# Side-chain changes in a minibinder for a STAS domain-containing protein

The target was a STAS domain-containing protein from Hyphomicrobiales.

Target sequence: MTQAKEANIKIDIPARANIRNIAETHTAVLASLLEAQAVEIDLSDCNDVDLSFLQMIESARVYAQSAGKTVKLSSPADGVVLETLKRAGFLDEITPEDARFWLHREEM

Starting minibinder: SEEELEELMELVAEDEEEFEIVRIHVKAGIKLRKKYPKIDKEEFKESLFYLLKRLFPKADDDDIKDVVDYVFEN

Modelled complex:
């Protein structure tokens, strides 16, 4: 309990973050959330994500909420990540909370 | 029911850490299904199945399927 704890950790997600490496990605994100109070996820290098990745991110947010911790993106989703959100069905009626998380957007 | 979920999780998880991971993914899956009904159900089920299989490779496929079915029945 008195081991070093980071206030913030930033995770860089690799270019491909999909079902083929989801176990490694899940472990990295969860390990960061266990060590820190706030985790920032950087998706700027991503060019191949799938629905399993989106599901894993939701699980990280569920855990963080239950543990009183914070998860956020370094920058709003764009490119392939944004296209994947659209194709999966997240953007048609996106909730206000998800618009803030994924798109860094306040309702206007 | 919660009793049903706990029985299913015990078949997939081998320890307390894995048990909590299963619970978190089930909770997240239910939230996504309810928030975004336009997600294609067959694609969502298949994606969740392989996600859980990657996280719990020793679990029997039928037990993983039962957990996925629970997400879509609740």
């Amino acid at each position: 309990m008195t081991q070093a704890k980071e206030a913030n950790i930033k995770i860089d997600i690799p270019a491909r973050a999909n079902i083929r490496n989801i176990a490694e990605t899940h472990t990295a994100v969860l390990a960061s959330l266990l060590e820190a109070q706030a985790v920032e996820i950087d998706l700027s290098d991503c060019n191949d994500v799938d629905l399993s990745f989106l599901q894993m991110i939701e699980s990280a947010r569920v855990y963080a909420q239950s543990a009183g911790k914070t998860v956020k993106l370094s920058s709003p989703a764009d490119g392939v990540v944004l296209e994947t959100l659209k194709r999966a069905g997240f953007l048609d009626e996106i909730t206000p909370e998800d618009a803030r998380f994924w798109l860094h957007r306040e309702e206007m | 029911s919660e009793e049903e979920l706990e029985e299913l999780m015990e078949l997939v998880a081998e320890d307390e850490e894995e048990f909590e991971i299963v619970r978190i993914h089930v909770k997240a899956g239910i939230k996504l299904r309810k928030k975004y009904p336009k997600i294609d159900k067959e694609e969502f089920k298949e994606s969740l199945f392989y996600l859980l299989k990657r996280l719990f490779p020793k679990a029997d496929d039928d037990d993983i399927k039962d957990v996925v079915d629970y997400v879509f029945e609740n």

All structures and binding outcomes here were predicted from a computer model and its scoring of the interface, not measured.

## Trial 1: Positions 29 and 51

The binder received two changes, glycine 29 to asparagine in helix 2 and leucine 51 to phenylalanine in helix 3. Gly29 had made no lasting target contact, while the leucine had rested on the target's Ile22.

Predicted affinity increased, and this design became the template. Asn29 hydrogen-bonded to the target's Gln55, and Phe51 reached the target's Ile22, His26, Gln55 and Met56. The amide supplied a polar partner and the ring probably filled spare room, but their contributions could not be separated.

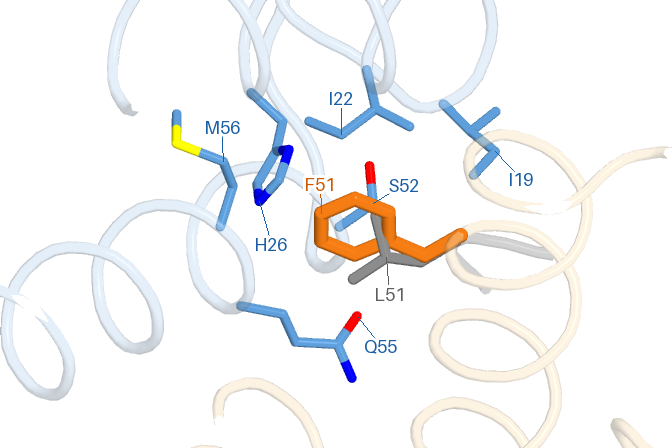
Leucine 51 to phenylalanine near the target's Ile22, His26, Gln55 and Met56, with the old side chain gray, the new one orange and target residues blue. Dashes in these pictures mark polar contacts in a single prediction; the description keeps to bonds found in a majority of the models.

## Trial 2: Position 36

In the loop after helix 2, tyrosine 36 was changed to phenylalanine. The tyrosine had lain against the target's Phe90, Ile94, Thr95 and Asp98, hydrogen-bonding to Asp98 and the Thr95 backbone.

The variant came out behind in the prediction. Both bonds disappeared, and the ring settled against the target's Leu54, Ala88 and Phe90. The hydroxyl had probably anchored it in place.

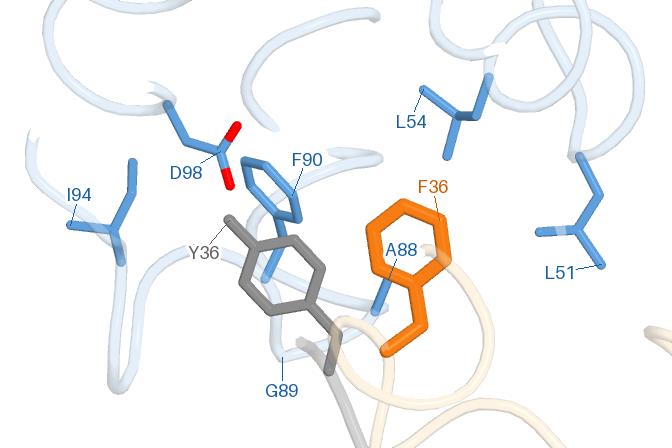
Tyrosine 36 to phenylalanine, with the target's Leu54, Ala88, Phe90, Ile94 and Asp98.

## Trial 3: Positions 21 and 39

This trial changed isoleucine 21 to arginine in helix 2 and isoleucine 39 to valine in the loop. The isoleucines had touched the target's Leu30 and Phe90, respectively.

The result was far inferior by the score. Arg21 found no stable partner, and Val39 met the target's Ala88 instead of Phe90. Either loss of hydrophobic packing could have contributed.

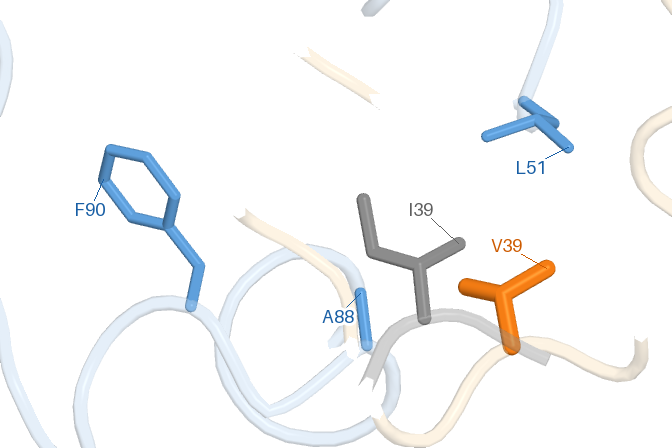
Isoleucine 39 to valine beside the target's Leu51, Ala88 and Phe90.

## Trial 4: Positions 38 and 54

The changes were lysine 38 to arginine in the loop and arginine 54 to glutamate in helix 3. Lys38 had formed a salt bridge with the target's Asp92. Arg54 had leaned on the target's Ile22 and hydrogen-bonded to its backbone at Ile19.

Predicted affinity decreased. Arg38 paired with the target's Glu93, while Glu54 only grazed the target's Ile19 and Ala23. Since the loop still had a salt bridge, the shorter, acidic residue at 54 was the likelier cause, though it was not tested alone.

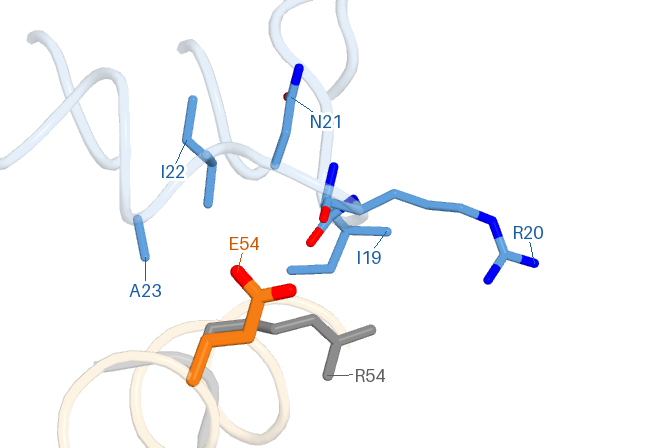
Arginine 54 to glutamate near the target's Ile19, Arg20, Ile22 and Ala23.

## Trial 5: Position 21

In helix 2, isoleucine 21 was changed to glutamate. The isoleucine had been nestled against the target's Leu30.

This was predicted to destabilize the complex greatly. Glu21 gained a hydrogen bond to the target's His26 but left Leu30. Together with trial 3, this suggested that a charge of either sign poorly replaced a nonpolar side chain here.

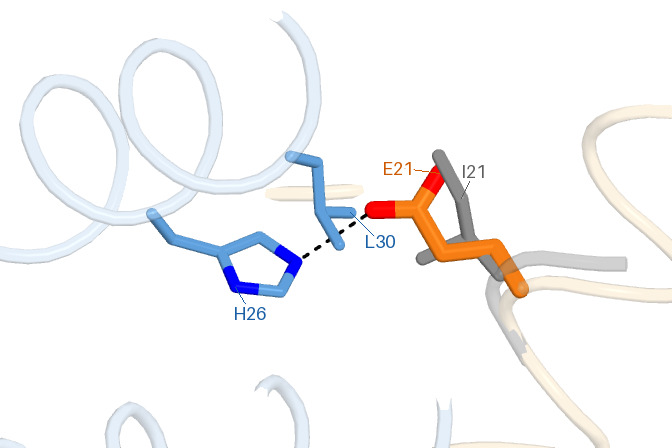
Isoleucine 21 to glutamate, with the target's His26 and Leu30.

## Trial 6: Positions 28 and 31

Helix 2 took two changes, alanine 28 to leucine and lysine 31 to glutamate. Ala28 had sat against the target's Glu58, Ser59 and Val62, and Lys31 had made a salt bridge to that same Glu58.

The design fell far behind in the prediction. The model could not place it reliably, so no new contacts could be read. Leucine may have crowded a tight spot, glutamate may have repelled the target's Glu58, or both.

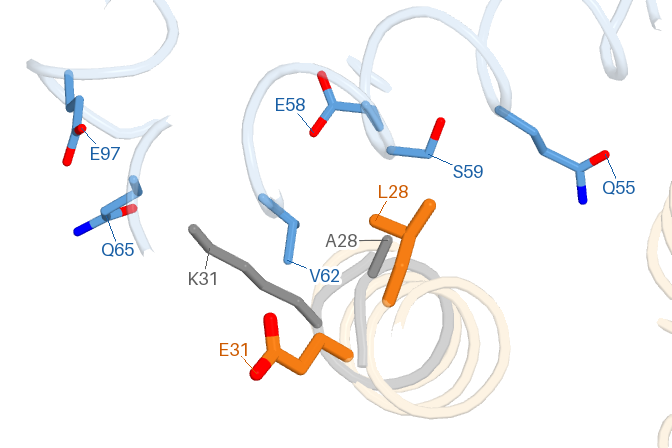
Alanine 28 to leucine and lysine 31 to glutamate, with the target's Gln55, Glu58, Ser59 and Val62.

## Trial 7: Position 48

In helix 3, leucine 48 was changed to phenylalanine. The leucine had only brushed the target's Gln55.

The variant was superior by the score and became the template. Phe48 was just as marginal a contact, but the binder's Asn29 now packed against the target's Gln55. The binder's Phe44 also gained a backbone hydrogen bond to that glutamine and a contact with the target's Leu51. The benefit was probably indirect, with the larger ring adjusting how its neighbors sat.

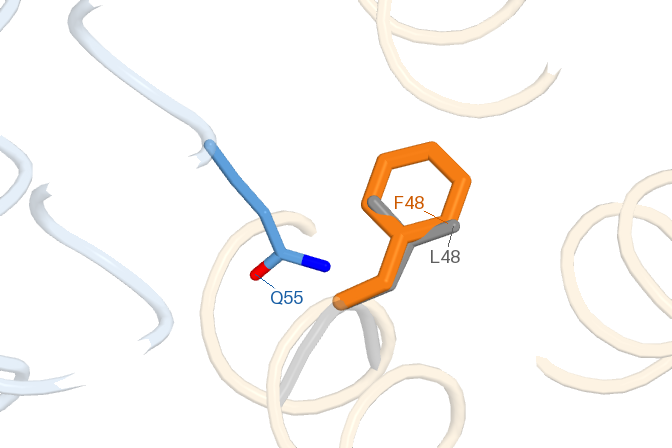
Leucine 48 to phenylalanine near the target's Gln55.

## Trial 8: Position 25

The change was histidine 25 to leucine, in helix 2. The histidine had hydrogen-bonded to the target's His26 and rested against its Ser59.

Predicted affinity went down. Leu25 stayed in contact with the target's Ser59 but could not hydrogen-bond through its side chain, a likely drawback between two polar residues.

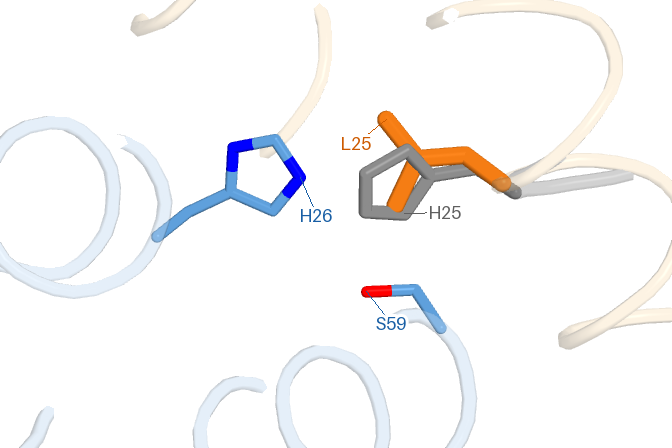
Histidine 25 to leucine, with the target's His26 and Ser59.

## Trial 9: Position 20

Here glutamate 20 was changed to phenylalanine in helix 2. The glutamate had had no consistent partner on the target.

The design was markedly inferior by the score. Phe20 met the target's Tyr63, but the binder lost the Asn29 packing and the Phe44 backbone bond at the target's Gln55. The new contact at the rim may have shifted the binder at the center's expense.

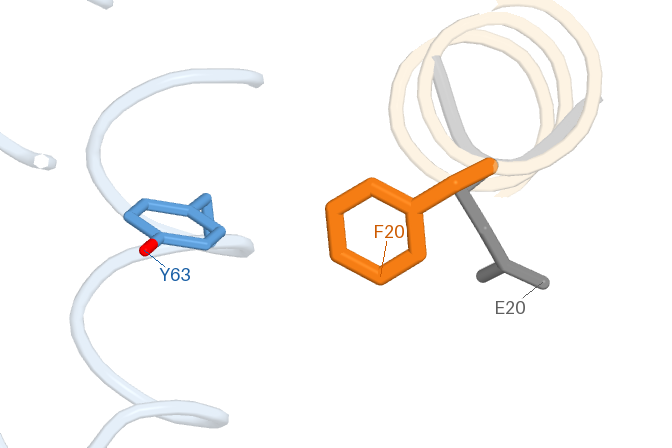
Glutamate 20 to phenylalanine beside the target's Tyr63.

## Trial 10: Positions 47 and 51

In helix 3, serine 47 was changed to threonine and phenylalanine 51 to tryptophan. Ser47 had touched the target's Leu51 and hydrogen-bonded to its Gln55 and Ser52 backbone. Phe51 had lain among the target's Ile22, His26, Gln55 and Met56.

Predicted affinity dropped sharply. Thr47 made neither of the serine's bonds. Trp51 additionally reached the target's Ile19 and bonded to its Ser52 backbone, but the binder's Arg54 and Leu55 lost packing. Extra bulk at either position may have pushed the helix out of place.

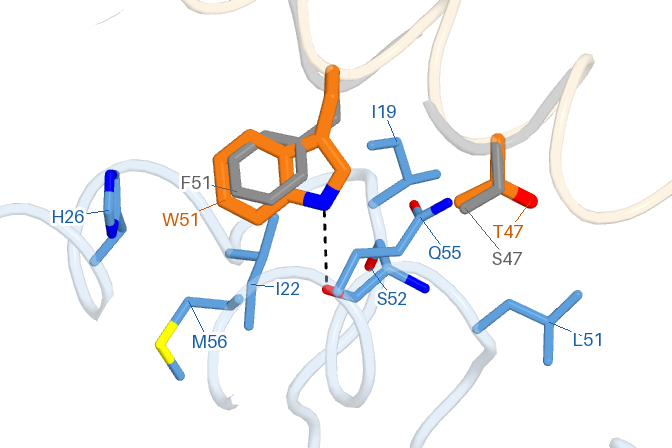
Serine 47 to threonine and phenylalanine 51 to tryptophan, with the target's Ile22, His26, Ser52, Gln55 and Met56.

## Trial 11: Position 25

This trial changed histidine 25 to threonine, replacing the helix 2 residue that bonded to the target's His26 and touched its Ser59.

The change was predicted to destabilize the complex strongly. Thr25 hardly reached the target's Ser59, and the binder's Phe44 lost its hold on the target's Gln55, Ala88 and Phe90. Given the leucine result, the site seemed to need both length and hydrogen-bonding ability.

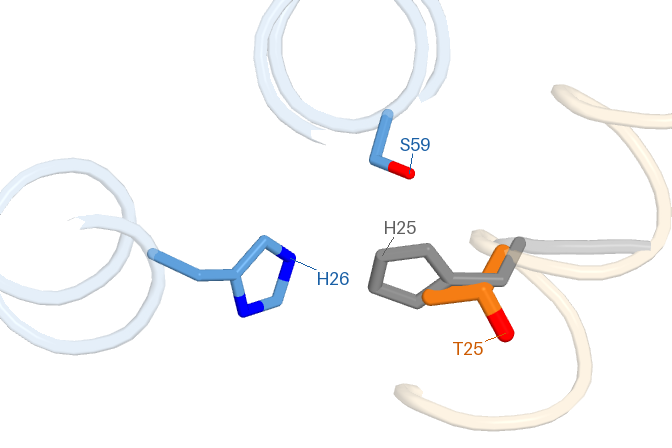
Histidine 25 to threonine near the target's His26 and Ser59.

## Trial 12: Position 27

In helix 2, lysine 27 was changed to aspartate. The lysine had lain across the target's Val62.

Predicted affinity was essentially unchanged, and the template was kept. Asp27 merely skimmed the valine, suggesting that neither this contact nor the positive charge mattered much.

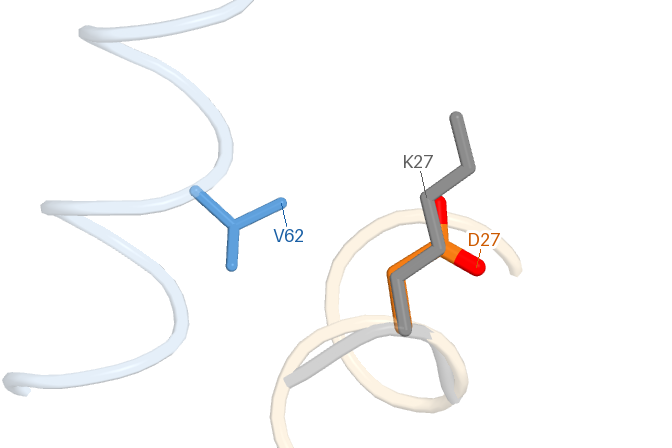
Lysine 27 to aspartate beside the target's Val62.

## Trial 13: Position 54

The change was arginine 54 to lysine, in helix 3. The arginine had contacted the target's Ile22 and bonded to its Ile19 backbone.

The two designs came out about level in the prediction, so the template stayed. Lys54 lay against the target's Ile19 without the hydrogen bond, which thus seemed dispensable. Set beside trial 4, this hinted that a long, positive side chain was enough.

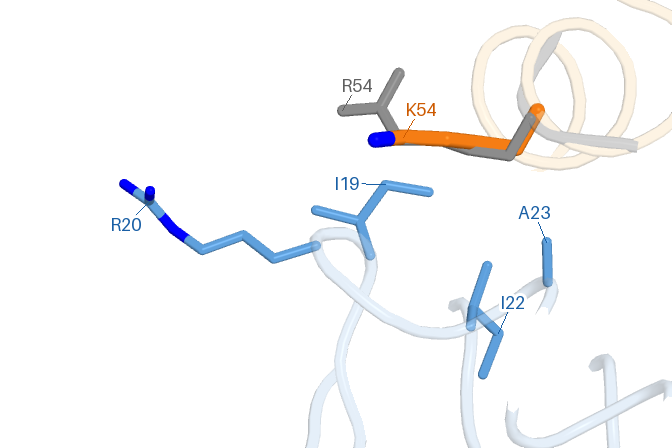
Arginine 54 to lysine, with the target's Ile19, Arg20, Ile22 and Ala23.

## Trial 14: Positions 20 and 43

This trial combined glutamate 20 to phenylalanine in helix 2 with glutamate 43 to aspartate in helix 3. Glu20 had lacked a regular contact, while Glu43 had touched the target's Leu51 and formed a salt bridge with its Arg87.

The pair was far inferior by the score. Phe20 again met the target's Tyr63, and the shorter Asp43 lost the salt bridge. Phe20 alone had already been very costly, so the aspartate's effect remained unclear.

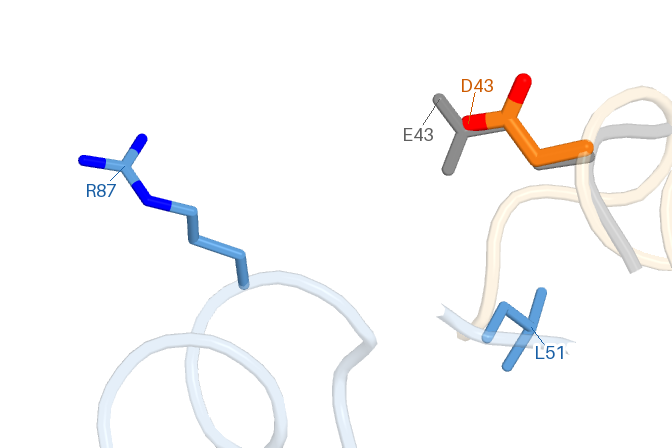
Glutamate 43 to aspartate near the target's Leu51 and Arg87.

## Trial 15: Position 32

In helix 2, leucine 32 was changed to arginine. The leucine had fitted among the target's Gln55, Glu58 and Phe90.

A large decrease in predicted affinity followed. Arg32 still touched the target's Gln55 and Phe90 but formed no salt bridge with its Glu58, and the binder's Lys35 lost its own bridge to that glutamate. The enclosed site probably suited a compact nonpolar group better than a long, charged one.

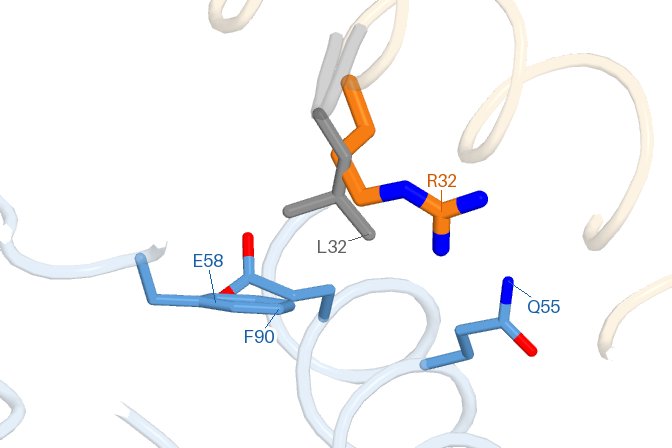
Leucine 32 to arginine among the target's Gln55, Glu58 and Phe90.

## Trial 16: Positions 21 and 39

The changes were isoleucine 21 to threonine in helix 2 and isoleucine 39 to valine in the loop. In this template both isoleucines had made only glancing contacts, Ile21 with the target's His26 and Leu30, and Ile39 with its Ala88.

The variant finished behind in the prediction. Thr21 just brushed the target's His26, Val39 met its Gly89, and the binder's Phe51 lost contact with the target's His26 and Gln55. The isoleucines may have helped position the binder, though neither change was isolated.

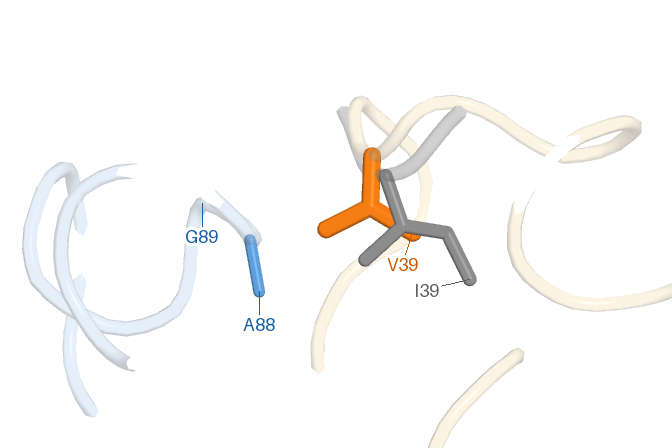
Isoleucine 39 to valine beside the target's Ala88 and Gly89.

## Trial 17: Positions 25 and 38

This trial paired histidine 25 to leucine in helix 2 with lysine 38 to glycine in the loop. His25 had engaged the target's His26 and Ser59, while Lys38 had only grazed its Glu93.

Predicted affinity fell steeply. Leu25 again lacked the histidine's hydrogen bond, and Gly38 held no lasting contact. The loss exceeded that from Leu25 alone, so glycine probably added to it, perhaps by loosening the loop.

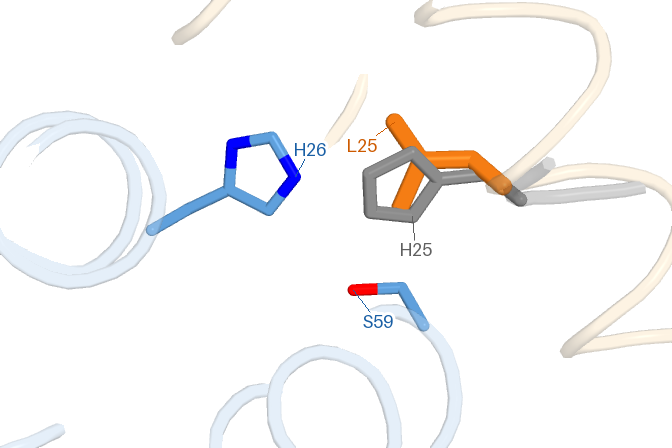
Histidine 25 to leucine between the target's His26 and Ser59.

## Trial 18: Position 36

In the loop, tyrosine 36 was changed to histidine. The tyrosine had packed with the target's Phe90, Ile94 and Thr95 and hydrogen-bonded to its Asp98.

This was predicted to destabilize the complex. His36 retained only the contact with the target's Phe90. Histidine was probably too short to reach the target's Asp98, whereas phenylalanine had lacked the group needed to bond with it.

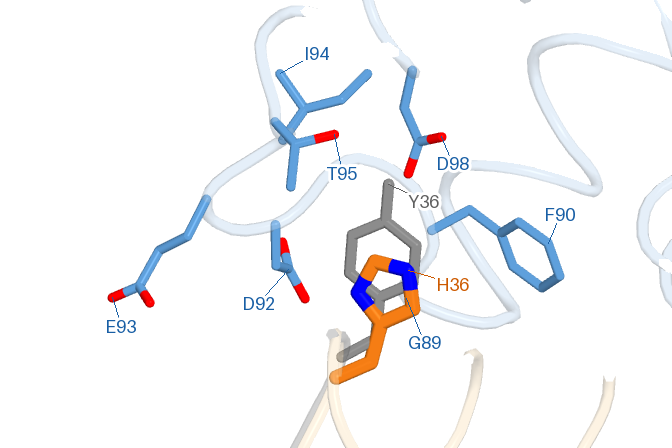
Tyrosine 36 to histidine, with the target's Phe90, Ile94, Thr95 and Asp98.

## Trial 19: Positions 35 and 43

The changes were lysine 35 to phenylalanine in helix 2 and glutamate 43 to glycine in helix 3. Lys35 had bridged the target's Glu58 and Asp98 and touched its Thr95, despite the like charge of the target's Arg61 nearby. Glu43 had paired with the target's Arg87 and touched its Leu51.

The design came out far behind in the prediction. Phe35 lay against the target's Phe90, and Gly43 scarcely met its Leu51. Losing the salt bridges was a likely cause, but the cost could not be divided between the changes.

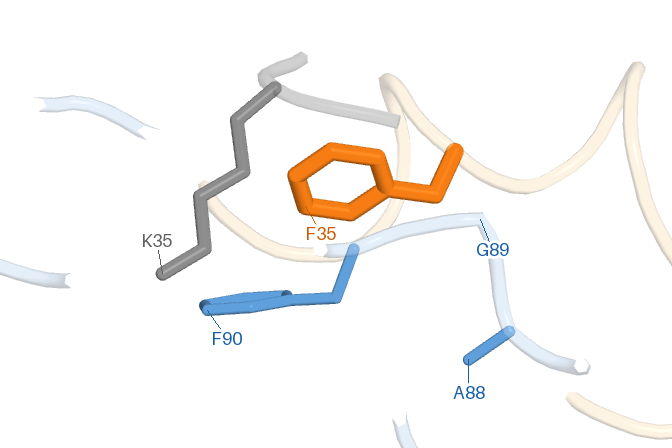
Lysine 35 to phenylalanine near the target's Ala88, Gly89 and Phe90, with the old binder laid onto the new pose.

## The final design

The best design came from trial 7 and carried glycine 29 to asparagine, leucine 48 to phenylalanine and leucine 51 to phenylalanine. It was far superior to the start by the score, and its interface was modelled with confidence.

Final sequence: SEEELEELMELVAEDEEEFEIVRIHVKANIKLRKKYPKIDKEEFKESFFYFLKRLFPKADDDDIKDVVDYVFEN

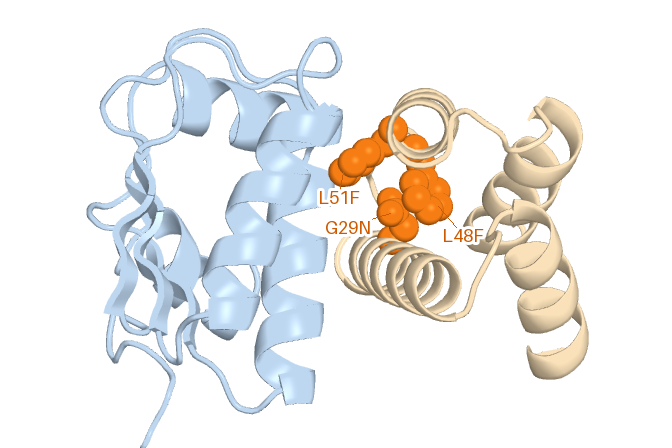
The whole final complex, with the target pale blue, the binder pale orange and side chains that differ from the start as orange spheres.

## What this target wants from a binder

The predictions favored a binder gathered around the target's Gln55, with hydrogen bonds from Asn29, Ser47 and the Phe44 backbone. They also favored nonpolar binder residues at 21, 32 and 51, including a phenylalanine reaching the target's Ile22 and Met56. The binder's Phe48 seemed to help indirectly.

The clearest polar preferences were histidine at binder position 25, facing the target's His26 and Ser59, and tyrosine at 36, spanning the target's Phe90 and Asp98. Changes made only in pairs gave weaker support for keeping the binder's Ala28 and Ser47 small and preserving the salt bridges of its Lys31, Lys35 and Glu43. Binder position 27 tolerated aspartate, and 54 tolerated lysine.

The predictions argued against charge at binder positions 21 and 32, phenylalanine at 20, and probably glycine at 38. They favored added bulk only where the existing hydrogen bonds and packing were largely preserved.